The target was a PIG-L deacetylase family protein from Klebsiella pneumoniae, or possibly one domain of it. The site combined a helical surface with neighbouring strands and loops, and the binder was a 65-residue miniprotein.

Target sequence: MKKWLIISPHADDAELGCGGAMSRAVENDIEVHIAVVTIKGEWHVRNGIYVSSETRKKELTNAMLEAGATLHIINKINDNEDFDLCSSSKSRCVNAIDLLIENIKPDIIFIPVPSFHQEHKWVYECSIAATRTTKNADSPKSVIAYEYPPAGWGDSGS

Starting binder: MEIEVYREGNVVRIDVIPDDPNRPYTDEEKDRIIKTILEVHEKYFSKDYRRFIPFHGSLHPKREN

Structure prediction before any mutation:
Amino acid sequence: MKKWLIISPHADDAELGCGGAMSRAVENDIEVHIAVVTIKGEWHVRNGIYVSSETRKKELTNAMLEAGATLHIINKINDNEDFDLCSSSKSRCVNAIDLLIENIKPDIIFIPVPSFHQEHKWVYECSIAATRTTKNADSPKSVIAYEYPPAGWGDSGS
Amino acid sequence: MEIEVYREGNVVRIDVIPDDPNRPYTDEEKDRIIKTILEVHEKYFSKDYRRFIPFHGSLHPKREN
């Protein structure tokens, strides 16, 4: 059985890229793992509604369960905290990804294409470093960069 | 939907060209993309990776003007 690990900078990115596409991957006998680098509360300006970090975690957990995928969260940020990913420790993020690779032993790791968005570039750099430092027996055989969010990988329900 | 696979240096690139970039992929289209990724993995990365030379692949839908 093939094992895929997808590194997703944000929870929104996982939901857009992972919904129906991940259930199709599972139906093709792929064990799918999603690592979301950061999840935090979100203010829905249009509706004036704040969605808490815990609610977003529960929603994402349920979506991954329905798709048949395993969710991993690297940084869950409490609702009253300021968090700047790009100022945080890269070595901690690299170590977290390295541990995931060691535990999962994925055949393919998907990482975000480096872009002008600072957080995507930051996550790309951490992910590349983790794939280089992993023991040979546990190293992914393929590293695939994906443009984020991938066009058309969203929910099939719309 | 068209899928193009080609090599640029040390990177194997997979370009997915949708018929309509505003429409989500169908289940059949998603299956074709997944199968293409698996085929590229078998052809380029699994055979050569034993020598510890990492390869990069890219999944990038073609941009519409």

The structures, and every change in binding, came from computation and were never measured. Each variant was built on the best design so far, which we'll call the template, and compared with it.

We begin with Y25H/I34Q, which was predicted to diminish binding. The binder's loop residue Tyr25 had rested on target Ala151, Gly152 and Trp153, while Ile34, in its first helix, lay against target Trp4, Arg24, Ala25 and Asn28. The variant could not be placed reliably. A polar amide may suit that partly greasy pocket poorly, though shrinking the tyrosine could also have mattered.

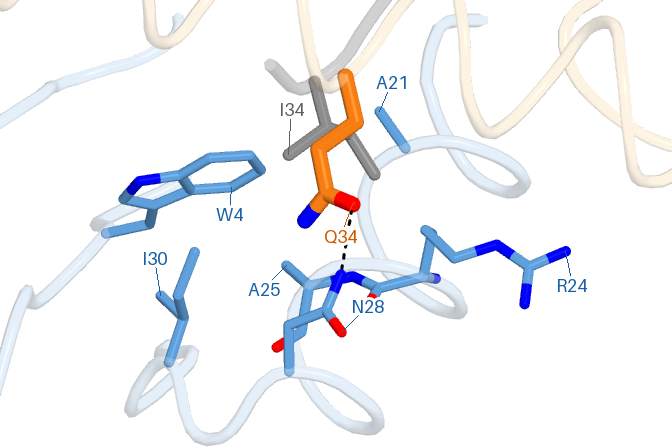
I34Q beside target Trp4, Arg24, Ala25 and Asn28, with the old side chain gray, the new one orange and target residues blue. The close-ups each come from a single predicted structure, whose polar contacts are dashed; the text follows the consensus of the predictions, so the two can differ.

For I33D/S58F, the predicted effect was negative. Binder Ile33 had leaned from the helix onto target Trp153, and loop residue Ser58 only grazed target Ile144 and Ala145. No trustworthy pose emerged. Putting a charge beside the tryptophan ring may have been costly, as may adding bulk where a small serine had fitted.

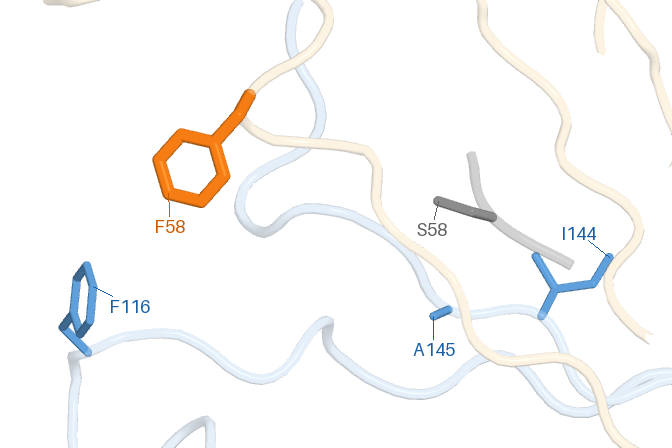
S58F laid onto the template's pose, with target Phe116, Ile144 and Ala145.

K30R/I34M underperformed in silico. On the binder's helix, Lys30 had touched target Ala21 and Arg24 and hydrogen-bonded to the backbone of target Gly154. The new arrangement was uncertain. Arginine kept a positive charge near the target's own, and methionine replaced the branched Ile34 with a longer, floppier chain. Either could have spoiled the fit.

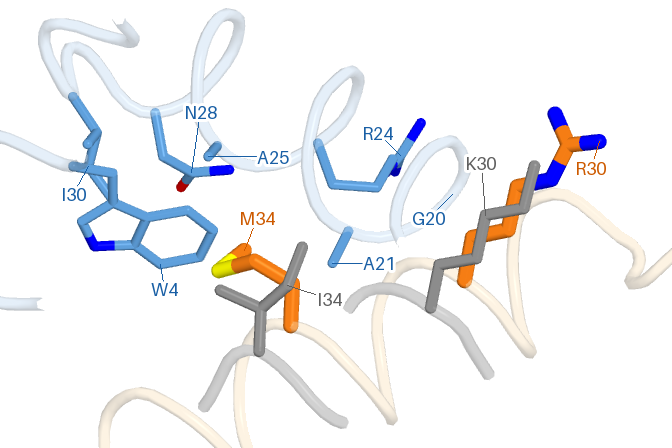
K30R and I34M among target Trp4, Ala21, Arg24, Ala25 and Asn28.

With F55I/H56F, predicted binding was essentially unchanged. Phe55, on the binder's third strand, had just brushed target Val143, and His56 had no lasting partner. In a shifted pose, Ile55 met target Ile144 and formed a backbone hydrogen bond with target Ala145, on which Phe56 also rested. These new contacts brought no net advantage, and the template stayed.

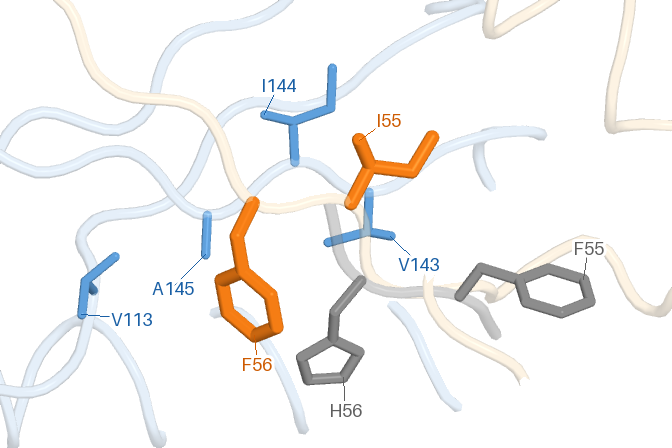
F55I and H56F near target Val143, Ile144 and Ala145, with the old binder laid onto the new pose.

L38F was likewise expected to make little difference. Leu38, on the binder's helix, had sat against target Lys2, Trp4 and Ile30. Phenylalanine kept the tryptophan and isoleucine but left the lysine, and the binder took a different pose. The patch seemed to tolerate a larger hydrophobic group without rewarding it, so leucine remained.

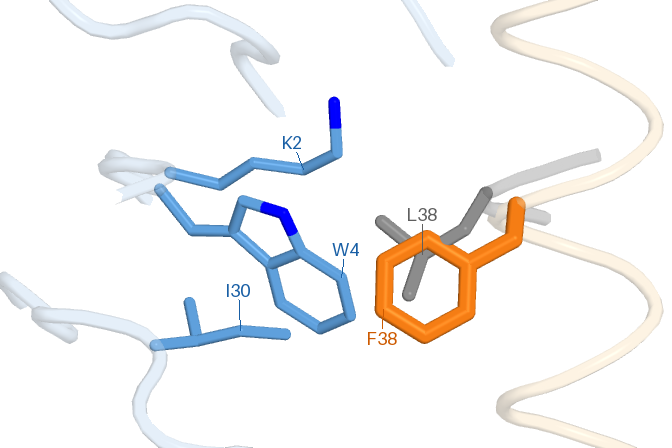
L38F with target Lys2, Trp4 and Ile30.

E42R/H56F gave a predicted loss. The binder's helical Glu42 had formed a salt bridge with target Lys2, whereas His56 made no steady contact, and the variant had no dependable placement. Since H56F had been tolerated alongside F55I, the charge reversal was the likelier cause, turning attraction to the lysine into repulsion.

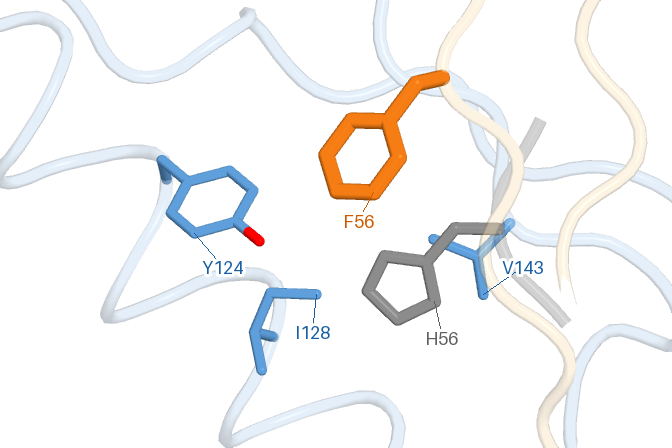
H56F laid onto the template's pose, near target Tyr124, Ile128 and Val143.

The predicted effect of K35N/F55I was neutral. At binder position 35, on the helix, asparagine skimmed target Asn28 just as lysine had. The pose moved, and Ile55 lay against target Ile144 while its backbone bonded to target Val143 and Ala145. Once again, strand pairing at this position was not enough to displace the template.

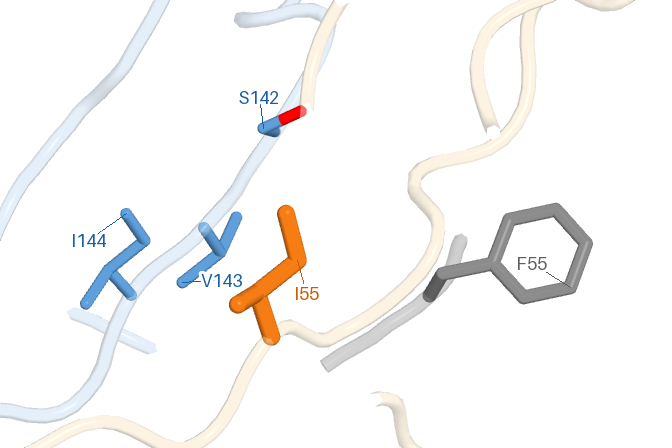
F55I with target Ser142, Val143 and Ile144, the old binder laid onto the new pose.

H41Y/Y49M was expected to hurt. The binder's His41 had nestled among target Asp107, Ile108 and Lys141 and hydrogen-bonded to target Ser142, while loop residue Tyr49 hardly reached that lysine. The model left the variant's position unresolved. Tyrosine may have been too long to reproduce the histidine's fit, although the methionine's part could not be separated.

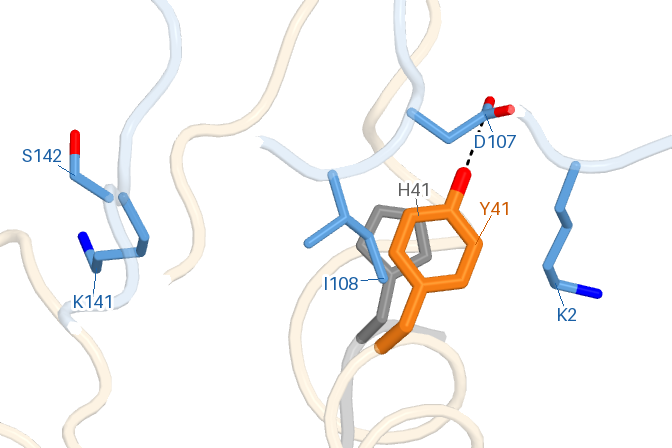
H41Y among target Asp107, Ile108, Lys141 and Ser142.

L38R/L59I was predicted to diminish binding, and it yielded no credible pose. Arginine brought a charge to the hydrophobic patch at target Trp4 and Ile30, close to the like-charged Lys2, which plausibly explains why it fared worse than phenylalanine. But the binder's loop residue Leu59 had also touched target Trp153 and paired its backbone with target Ala145, and isoleucine's branching might have disturbed that.

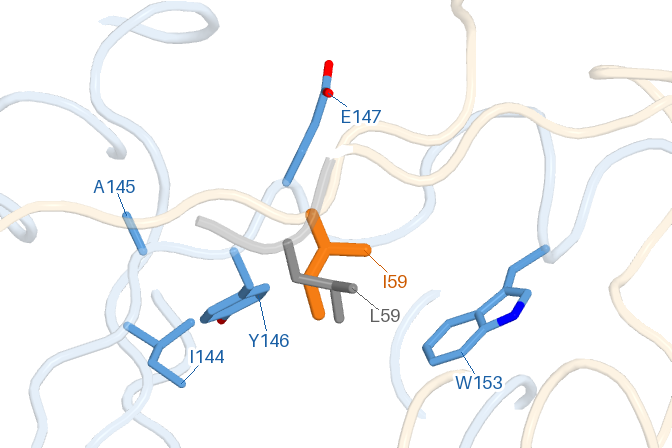
L59I beside target Ala145, Tyr146, Glu147 and Trp153.

R23Q/P61A produced a predicted gain. Binder loop position 23 had no persistent contact before or after. In the tail, Pro61 had touched target Ala151, whereas Ala61 met target Cys18. As the pose shifted, binder Ile53 came onto target Ile144, and binder Phe55 rested on target Tyr146 and bonded to the backbone of Ala145. Binder Tyr25 left target Gly152, and Ile33 left target Trp153. Removing proline may have freed the chain to resettle, but neither mutation was tested alone. This became the template.

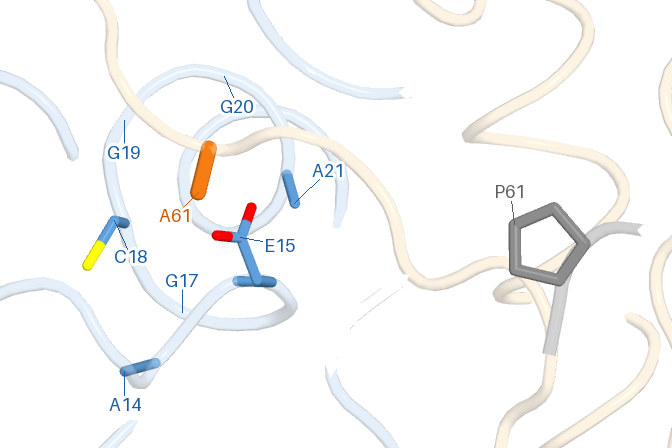
P61A near target Gly17, Cys18 and Ala21, with the old binder laid onto the new pose.

On that template, K62Q underperformed in silico, with no well-defined pose. Lys62, in the binder's tail, had held no stable contact with the target, so the contacts did not explain this result.

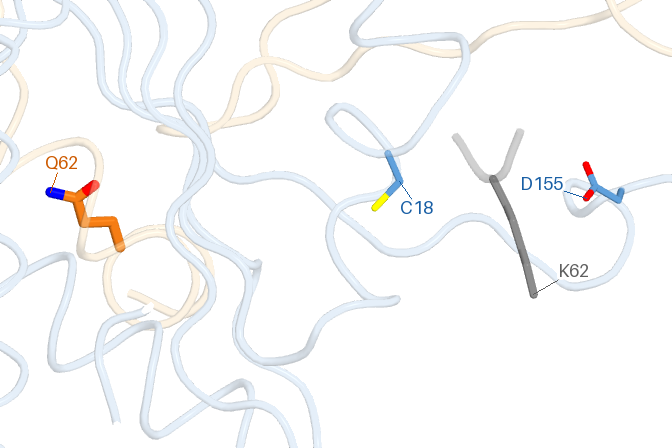
K62Q laid onto the template's pose, with target Cys18 and Asp155.

For H41E/A61R, the predicted effect was negative, and the binder's placement became unclear. Glutamate replaced the helix's histidine next to target Asp107, where like charges could repel. Arginine, meanwhile, was far larger than the alanine that had fitted against target Cys18. Both were plausible causes.

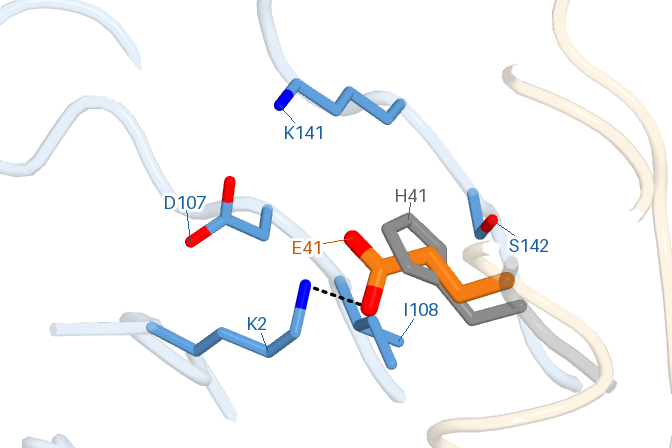
H41E among target Asp107, Ile108, Lys141 and Ser142.

D31V/K35F was expected to hurt. The binder's Asp31 had made a salt bridge with target Arg24 and a hydrogen bond with target Asn28, and valine's side chain could offer neither. Phenylalanine put a greasy ring where Lys35 had only glanced off that asparagine. No convincing pose was found, perhaps because this stretch of the helix needed a polar partner for the target.

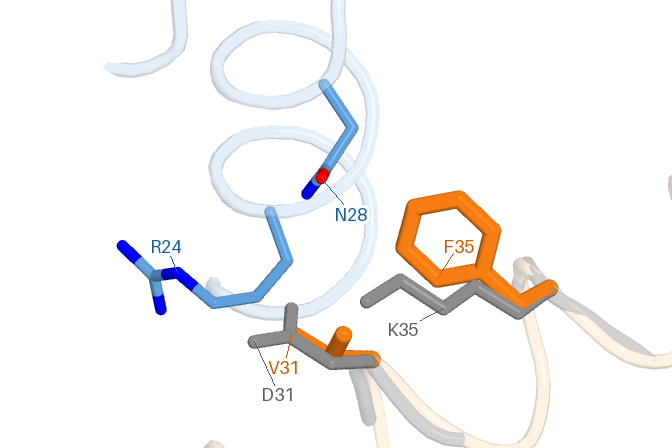
D31V and K35F facing target Arg24 and Asn28.

R51K/P54K was predicted to boost binding. Both mutations lay on the binder's third strand. Arg51 had scarcely touched target Val143, but Lys51 made backbone hydrogen bonds with target Lys141 and Val143. Position 54 still only brushed target Ala145, and binder His41 gained packing against target Ser142. Proline lacks a backbone NH and suits strands poorly, so its removal may have helped the pairing, though the credit could not be divided. Both mutations joined the template.

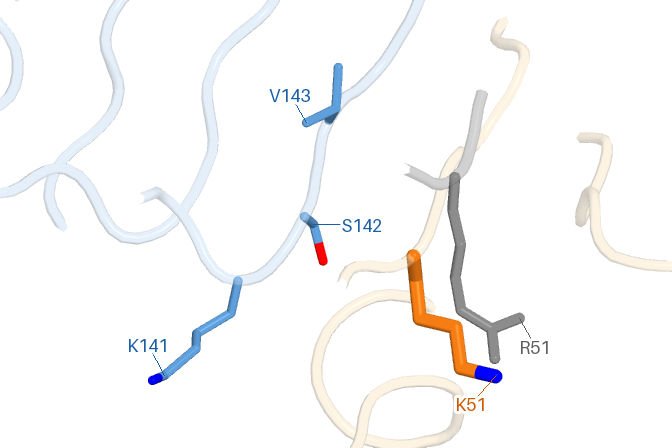
R51K alongside target Lys141, Ser142 and Val143.

I53W led to a predicted loss. The binder's Ile53 had lain on target Ile144, with backbone hydrogen bonds to target Val143 and Ala145, but tryptophan kept no steady contact. The pose shifted, and binder His41 lost its packing on target Ser142. Binder Leu59 picked up target Tyr146 and Glu147, which did not compensate. The bulky ring probably fitted badly where a compact, strand-favoring residue had sat.

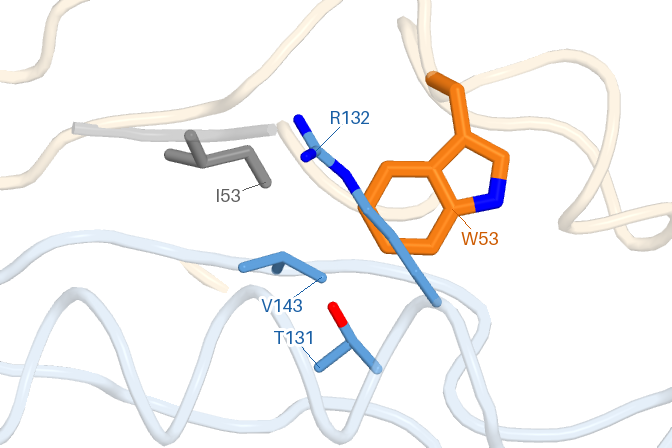
I53W near target Thr131, Arg132 and Val143, with the old binder laid onto the new pose.

K30L outperformed the template in silico by a wide margin. In that template, the binder's Lys30 lay against target Gly20 and Arg24, and leucine kept both while adding target Ala21. An uncharged, helix-friendly side chain presumably covered this small nonpolar surface better and removed repulsion from the arginine, a relief that the earlier K30R could not offer. The pose also adjusted. Binder Lys47 and Lys51 formed hydrogen bonds to the backbone of target Lys141, Lys51 settled against target Ser142, and binder His41 slipped off Lys141. The mutation was kept.

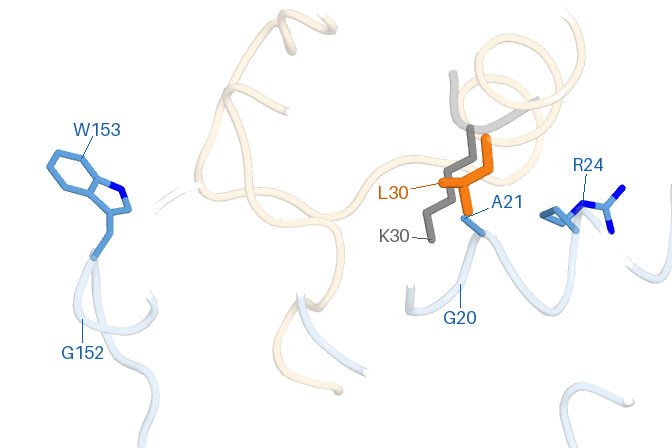
K30L with target Gly20, Ala21 and Arg24.

That variant was the best overall. It carried R23Q/K30L/R51K/P54K/P61A, had a confidently modelled interface, and was predicted to bind far better than the starting design.

Final binder: MEIEVYREGNVVRIDVIPDDPNQPYTDEELDRIIKTILEVHEKYFSKDYRKFIKFHGSLHAKREN

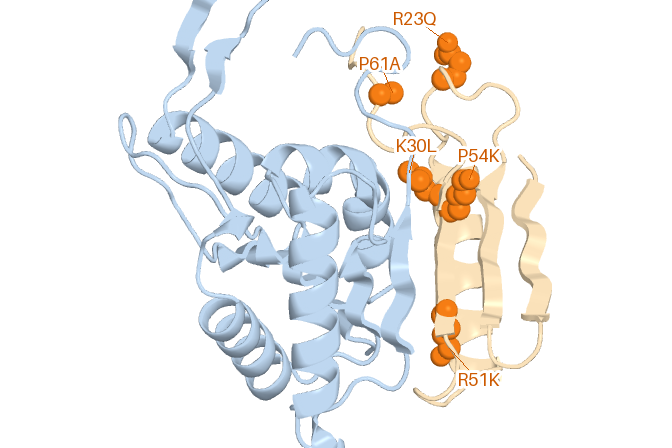
The final complex, with the target pale blue, the binder pale orange and the side chains that differ from the start as orange spheres.

So what did this target want? The predictions favored, first, a binder helix with a hydrophobic face. Leu30 covered target Gly20 and Ala21, while Ile34, Ile37 and Leu38 gathered around target Trp4. Polar binder residues bordered that face: Asp31 for target Arg24 and Asn28, His41 for target Ser142, and Glu42 for target Lys2. Much of the support for keeping these came from paired mutations, so it was less direct than the case for Leu30.

Second, they favored a proline-free binder strand running along the target's, with the backbones of Lys51, Ile53 and Phe55 pairing with target Ala145 and Glu147, and a compact hydrophobic side chain at binder position 53 over target Ile144 and Tyr146. Beyond it, binder Leu59 and His60 reached target Glu15 to Gly17.

The predictions argued against positive charge facing target Arg24 or Lys2, against polar groups in the patch around target Trp4, against replacing the binder's Asp31 or His41, and against a ring as large as tryptophan at binder position 53.